# Designing a minibinder against a BrnT family toxin

A phenylalanine sits beside a proline in a loop of the target, a bacterial BrnT family toxin.

Target sequence: MNPNFEWDEEKAETNLKQHKVSFDEGATVFSDPFSITIPDPDHSTDEERDLDIGTSDKGRILVVSYTERGTNIRIISCRKAEPTERRRYEEGNDQDDTDDRG

Starting binder, 69 residues: SARRFVARVKRELADALETSTAAENREKLLFYKNLSRLYFRQNPDAKAEREELDAYMYSVRERIIRMEQ

Predicted starting complex, target first:
């Protein structure tokens, strides 16, 4: 079962220039069974947004912001994961309990 | 109901962990992640159930990673 994707083409072009990640590559994160879905913080928008962290088809770890529209996934932005996000994805959710910094 | 949906997905994934290869478990995890998105899109009030299932699927992910080590 593969979702269908949609996006605003102008945002995709801006995102590519700013983050050097195409939305086409971002969509491939949704084929990563090991991706992590994190609900976005509380928004005052009409639509809920989620963040997925996963490996793209080019082997990069990306963070994809999206919302669900019917059976489609609308991609809002994508970027490379920051070091903390990458570590969370690679380490399988704090398997190392020795990170005790407050 | 959302409770029944969560229980069903948990059962399917738990059974797969006991009976299937890591590769098969990866495919099942992806399938149920996508199914969960569809279900909770149509059941937006079931937020506690969504959180519960997301946490469970995350634990399944961790189990599969360890199977491959």
């Amino acid at each position: 079962m593969n979702p269908n994707f949609e996006w605003d083409e102008e945002k995709a072009e801006t995102n590519l220039k700013q983050h050097k990640v195409s939305f086409d590559e971002g969509a491939t994160v949704f084929s990563d069974p090991f991706s992590i879905t994190i609900p976005d913080p509380d928004h005052s928008t009409d639509e809920e947004r989620d963040l997925d962290i996963g490996t793209s088809d080019k082997g990069r770890i990306l963070v994809v912001s999206y919302t669900e529209r019917g059976t489609n996934i609308r991609i809002i932005s994508c970027r490379k994961a920051e070091p903390t996000e990458r570590r969370r994805y690679e380490e399988g959710n704090d398997q190392d309990d020795t990170d005790d910094r407050g | 109901s959302a409770r029944r949906f969560v229980a069903r997905v948990k059962r399917e994934l738990a059974d797969a962990l006991e009976t299937s290869t890591a590769a098969e478990n990866r495919e099942k995890l992806l399938f149920y992640k996508n199914l969960s998105r569809l279900y909770f899109r149509q059941n937006p009030d079931a937020k506690a159930e969504r959180e519960e299932l997301d946490a469970y699927m995350y634990s399944v992910r961790e189990r599969i990673i360890r199977m491959e080590q």

All structures and binding effects here come from computation, not experiment. The starting binder has no reliably predicted binding mode and serves as the current lead until a variant outperforms it. Mutated positions are always the binder's.

## Trial 1: phenylalanine in place of Leu30, glutamate in place of Arg37

Problem: What do an aromatic ring and a charge reversal do in helix 2?

Solution: The pair underperforms the current lead in silico. Neither design docks reliably, so contacts cannot apportion blame.

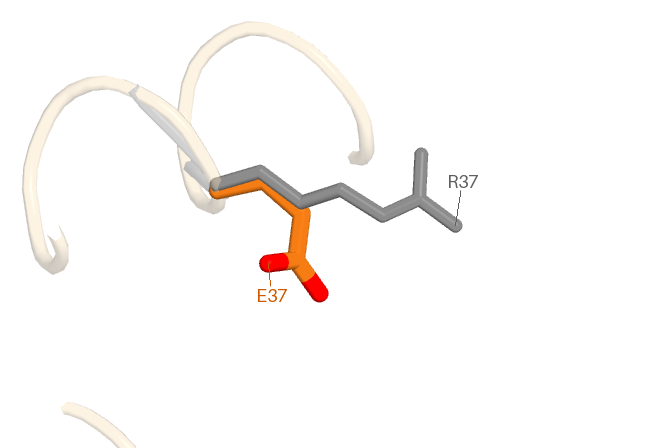
Glutamate in place of Arg37, with the old binder overlaid on the new pose and no target residue in range; close-ups show old side chains gray, new ones orange and target residues blue. These views use one predicted model apiece and draw its polar contacts as dashes; a bond that most other predictions lack is treated as absent in the text.

## Trial 2: threonine in place of Asn34

Problem: How does a branched alcohol compare with this helix 2 amide?

Solution: The two roughly tie in silico. Placement remains uncertain, and asparagine stays.

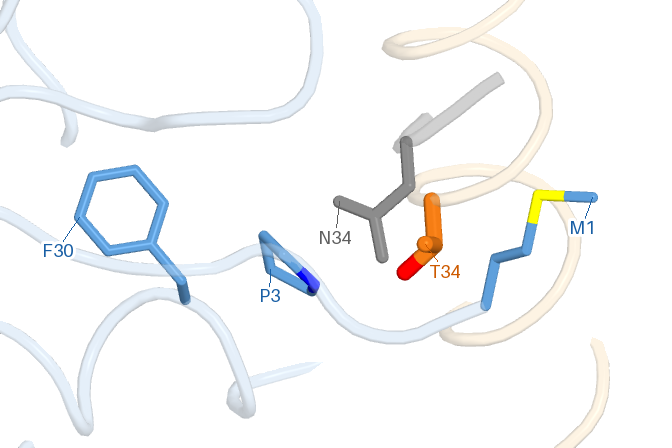
Threonine in place of Asn34, with target Met1, Pro3 and Phe30.

## Trial 3: arginine in place of Lys33, lysine in place of Tyr58

Problem: What follows from enlarging a helix 2 cation and replacing a helix 3 ring with a charge?

Solution: The variant underperforms in silico and is dropped. No dependable interface emerges to explain why.

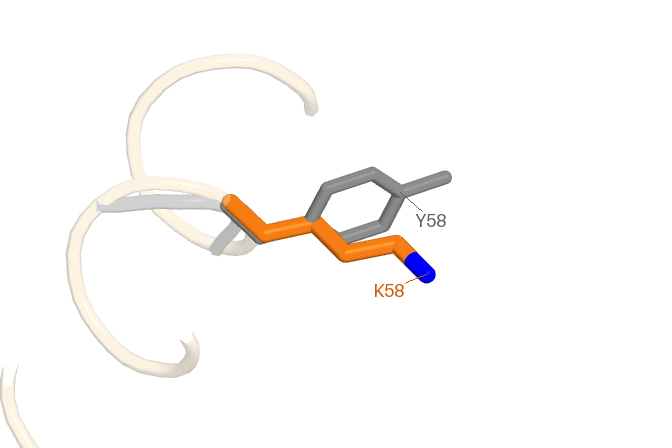
Lysine in place of Tyr58, with the old binder overlaid and no target residue in range.

## Trial 4: arginine in place of Lys33

Problem: How does this mutation fare alone?

Solution: It also underperforms in silico, still without a settled pose. Positive charge is preserved, so size or shape may matter here.

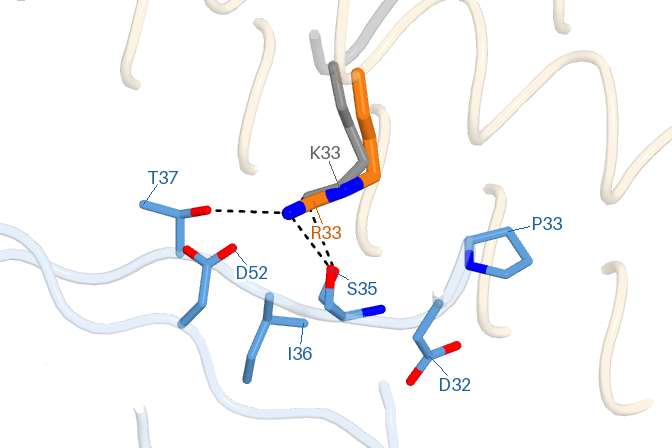
Arginine in place of Lys33, with target Pro33, Ser35 and Asp52.

## Trial 5: phenylalanine in place of Lys33, tyrosine in place of Arg41

Problem: Can rings replace these helix 2 cations?

Solution: In silico, the combination underperforms. Docking stays unresolved and the mutations' effects are inseparable; neither is kept.

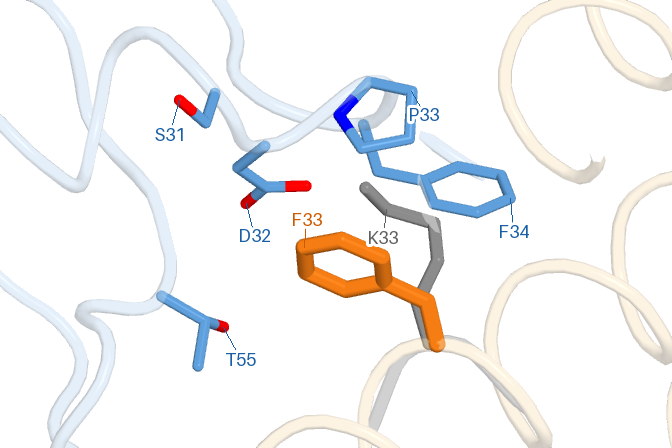
Phenylalanine in place of Lys33, with the old binder overlaid, near target Pro33 and Phe34.

## Trial 6: tyrosine in place of Phe31, aspartate in place of Glu62

Problem: What comes of adding a hydroxyl in helix 2 and shortening an acid in helix 3?

Solution: Performance in silico is essentially unchanged. A pose appears, but Tyr31 only grazes target Met1, and Asp62 only brushes target Gly92. The current lead stands.

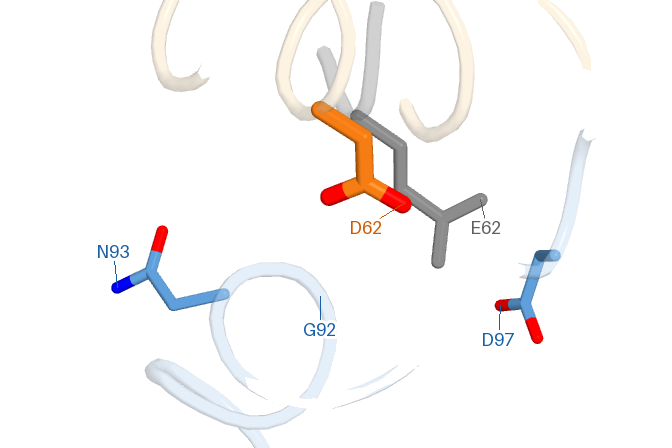
Aspartate in place of Glu62, with target Gly92, Asn93 and Asp97.

## Trial 7: histidine in place of Leu29, leucine in place of Arg50

Problem: What if helix 2 gains a polar ring while helix 3 loses a charge?

Solution: The result underperforms in silico and is discarded. Without a trustworthy pose, the cause is unclear.

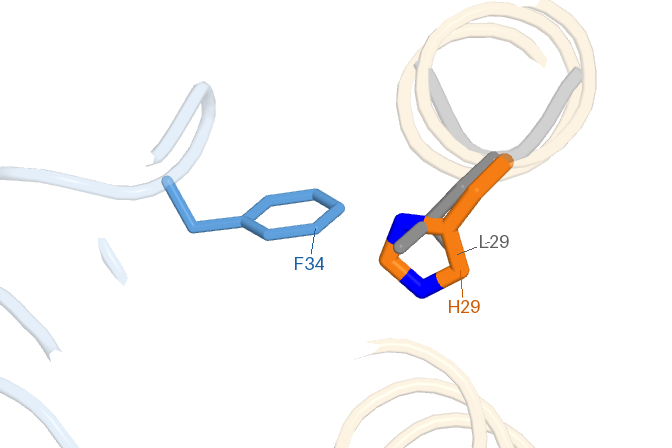
Histidine in place of Leu29, with the old binder overlaid, near target Phe34.

## Trial 8: alanine in place of Arg61

Problem: Does this long helix 3 side chain matter?

Solution: Alanine underperforms in silico. That suggests the retained arginine contributes something, though neither model docks firmly enough to show what.

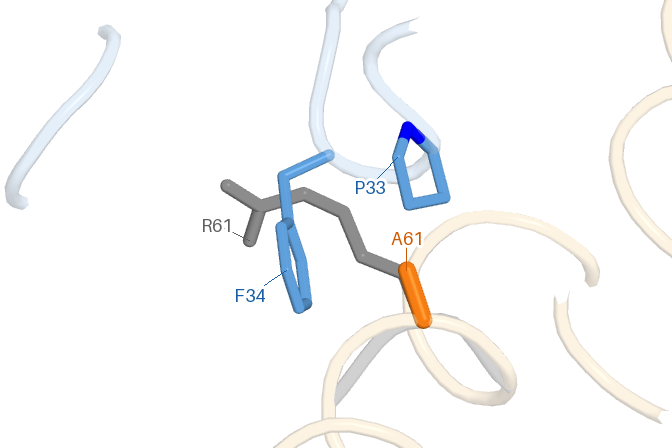
Alanine in place of Arg61, with the old binder overlaid, near target Pro33 and Phe34.

## Trial 9: asparagine in place of Glu62

Problem: How does a short, neutral amide compare with this helix 3 acid?

Solution: Asparagine outperforms glutamate in silico, and the variant becomes the current lead. A defined pose emerges, with Asn62 against target Gly92. The nearby target sequence is rich in acids, so removing negative charge plausibly helps; the variant carrying aspartate kept that charge and gained nothing.

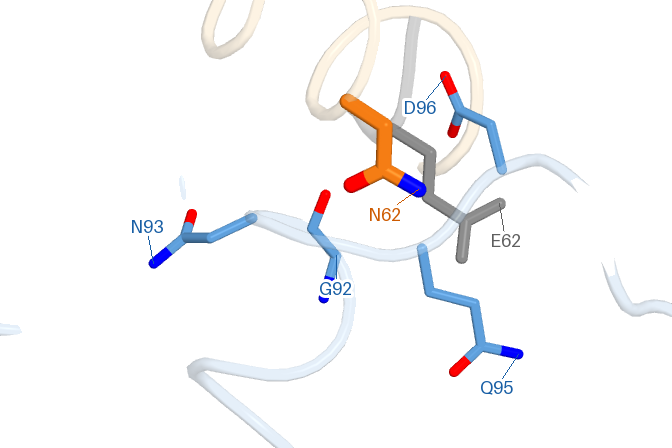
Asparagine in place of Glu62, with target Gly92, Asn93 and Asp96.

## Trial 10: lysine in place of Arg26

Problem: Does the choice of cation matter at this helix 2 position?

Solution: Lysine outperforms arginine in silico and is carried forward. Both rest against target Pro33 and Phe34, so the contacts leave the gain unexplained.

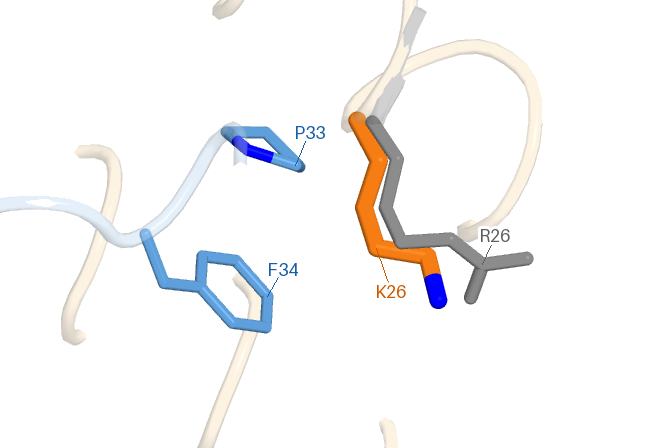
Lysine in place of Arg26, with target Pro33 and Phe34.

## Trial 11: serine in place of Leu53, arginine in place of Ile65

Problem: What happens when these helix 3 hydrophobes turn polar?

Solution: Together they outperform the current lead in silico, and both stay. Position 53 has no consistent target contact either way. Ile65 lay against target Phe34, Gly92 and Asn93; Arg65 keeps Phe34 and hydrogen-bonds to the target's Tyr89 backbone. Elsewhere, binder Asn34 gains packing on target Met1. Arginine's long stem and polar tip seem suited to this mixed surface, but its contribution is not isolated.

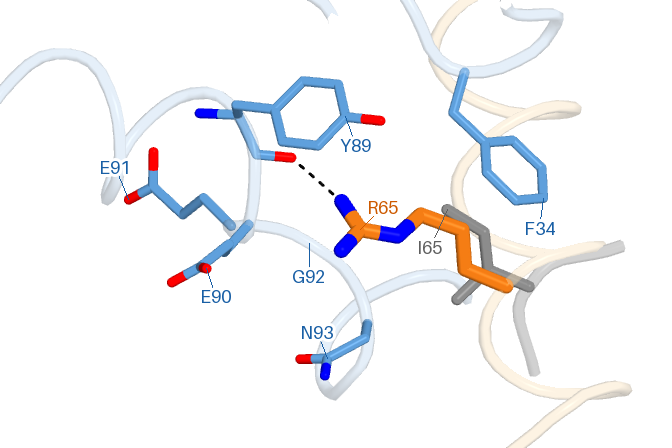
Arginine in place of Ile65, with target Phe34, Tyr89 and Gly92.

## Trial 12: glycine in place of Asp45, leucine in place of Asp54

Problem: What does removing acids from a loop and helix 3 do?

Solution: This variant outperforms the current lead in silico and replaces it. Neither aspartate touched the target consistently, nor does Gly45, but Leu54 packs against Thr37 and Pro39 on a target strand.

Binder Tyr58 and Arg65 gain hydrogen bonds to the backbones of target Gly92 and Glu90, respectively, while binder Leu29 loses target Pro33 and Gln69 loses its bond to target Asn93. New hydrophobic packing and reduced negative charge could both help; neither mutation is tested alone.

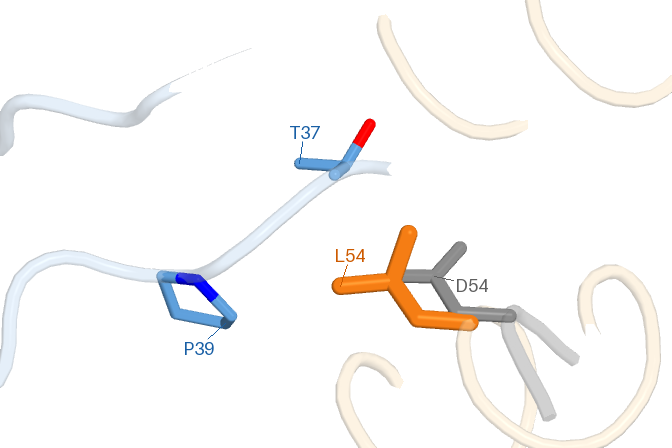
Leucine in place of Asp54, with target Thr37 and Pro39.

## Trial 13: glutamate in place of Asn62

Problem: How does the original helix 3 acid fare in this setting?

Solution: It underperforms by a wide margin in silico. Asn62 by now hydrogen-bonds to the backbone of target Gly92; glutamate keeps only the packing, and binder Arg65 loses its packing on target Glu90. A likely reason is that a carboxylate cannot donate to a backbone carbonyl and is repelled by nearby acids. Asparagine stays.

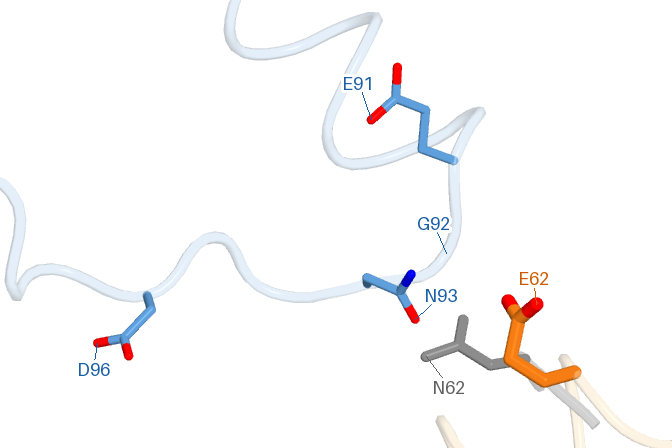
Glutamate in place of Asn62, with target Glu91, Gly92 and Asp96.

## Trial 14: asparagine in place of Arg37

Problem: Can a short amide stand in for this helix 2 cation?

Solution: In silico, it underperforms heavily and is rejected. Arg37 forms a salt bridge with target Asp52 and lies against Glu68 and Ile73; with asparagine, the pose becomes unreliable. Reach and positive charge appear important, consistent with the setback involving glutamate in trial 1.

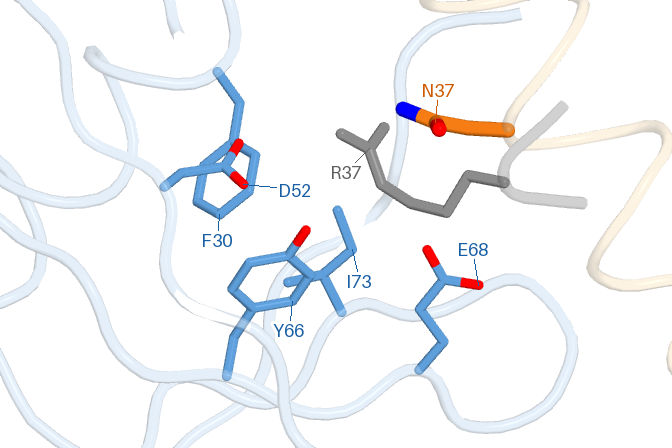
Asparagine in place of Arg37, with target Asp52, Glu68 and Ile73.

## Trial 15: lysine in place of Leu30

Problem: What does a charge do at this hydrophobic helix 2 position?

Solution: Lysine sharply underperforms leucine in silico. Leucine, which stays, covers target Ser31 and Pro33, whereas lysine keeps only Ser31. The proline ring probably favors a compact nonpolar partner.

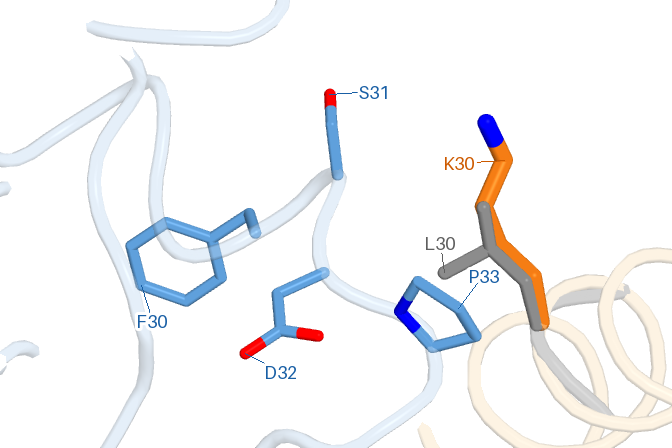
Lysine in place of Leu30, with target Ser31 and Pro33.

## Trial 16: lysine in place of Arg61

Problem: Are the two cations interchangeable here in helix 3?

Solution: Lysine underperforms in silico, so arginine remains. Arg61 hydrogen-bonds to the backbones of target Phe34 and Tyr89 and packs against both, as well as Ile36. Lysine loses the Phe34 bond and Tyr89 packing, although binder Lys33 gains contact with target Ser35. Arginine's broad guanidinium group presumably spans backbone sites that lysine, let alone alanine, cannot.

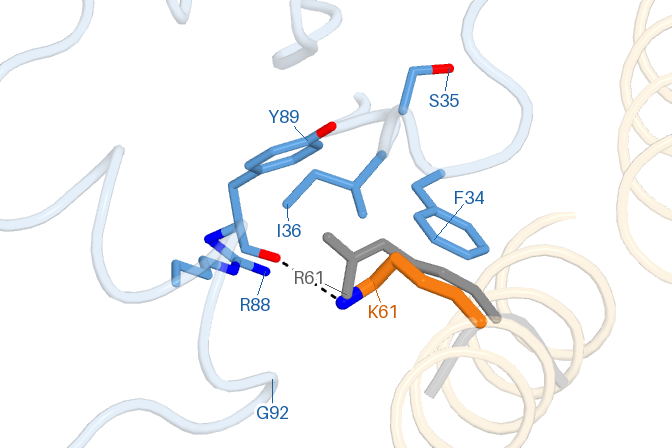
Lysine in place of Arg61, with target Phe34, Ile36 and Tyr89.

## Trial 17: threonine in place of Asn62

Problem: Will a different neutral, polar residue serve in helix 3?

Solution: The threonine variant underperforms in silico and is set aside. It loses the hydrogen bond to target Gly92 and scarcely reaches that residue. Neutrality alone seems insufficient without the amide's geometry.

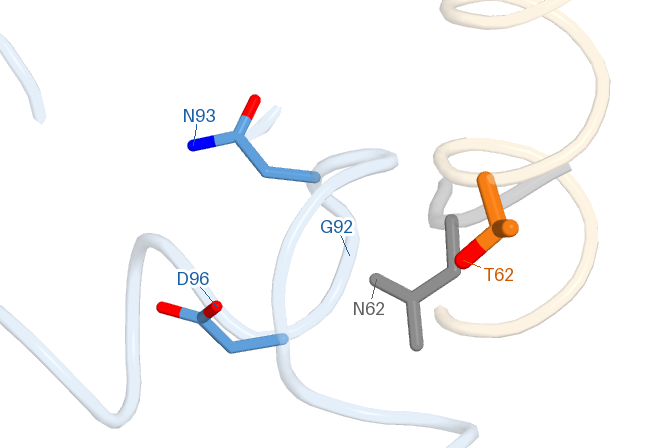
Threonine in place of Asn62, with target Gly92, Asn93 and Asp96.

## Trial 18: alanine in place of Arg61, phenylalanine in place of Arg65

Problem: Can nonpolar residues replace these helix 3 arginines?

Solution: The pair drastically underperforms in silico and is not kept. Ala61 retains only packing on target Phe34. Phe65 touches target Phe34, Asn93 and Asp94 but loses Glu90, and the arginines' backbone hydrogen bonds all vanish.

The interface shifts too: binder Leu54 loses target Pro39, Tyr58 moves its bond from target Gly92 to Thr37, Asn62 bonds to target Asn93, and Leu29 regains target Pro33. These replacements apparently fail to compensate, though each mutation's share is unknown.

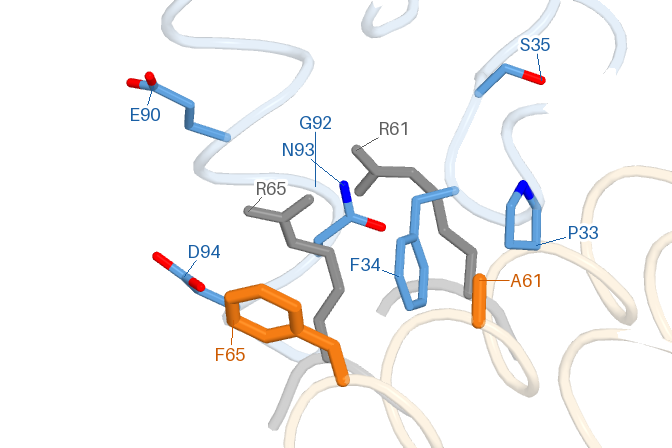
Alanine in place of Arg61 and phenylalanine in place of Arg65, with target Phe34, Glu90 and Asn93.

## What this target wants

The best design is the lead from trial 12, carrying Lys26, Gly45, Ser53, Leu54, Asn62 and Arg65. It far outperforms the start in silico and has a confidently predicted interface.

Final binder: SARRFVARVKRELADALETSTAAENKEKLLFYKNLSRLYFRQNPGAKAEREESLAYMYSVRNRIRRMEQ

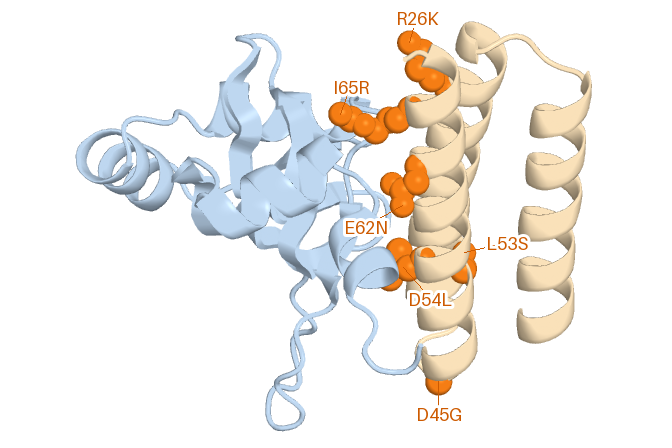
The final complex, with target pale blue, binder pale orange and mutated side chains as orange spheres.

On binder helix 2, the predictions favor lysine at 26 and nonpolar leucine at 30 against the target's Pro33–Phe34 loop, and arginine at 37 reaching target Asp52. Binder Lys33 hydrogen-bonds to target Ser35, while Phe31, Asn34 and Leu38 gather around target Met1.

On helix 3, they favor side chains that hydrogen-bond to target backbone: arginine at 61 for Phe34 and Tyr89, and asparagine at 62 for Gly92. Binder Tyr58, Arg65 and the hydrophobic Leu54 add support, as do salt bridges from Lys47 and Arg50 to target Glu48 and Asp50, though none is tested alone.

The predictions argue against glutamate or threonine at binder position 62, lysine at 30, arginine at 33, and shortening the arginines at 37 or 61.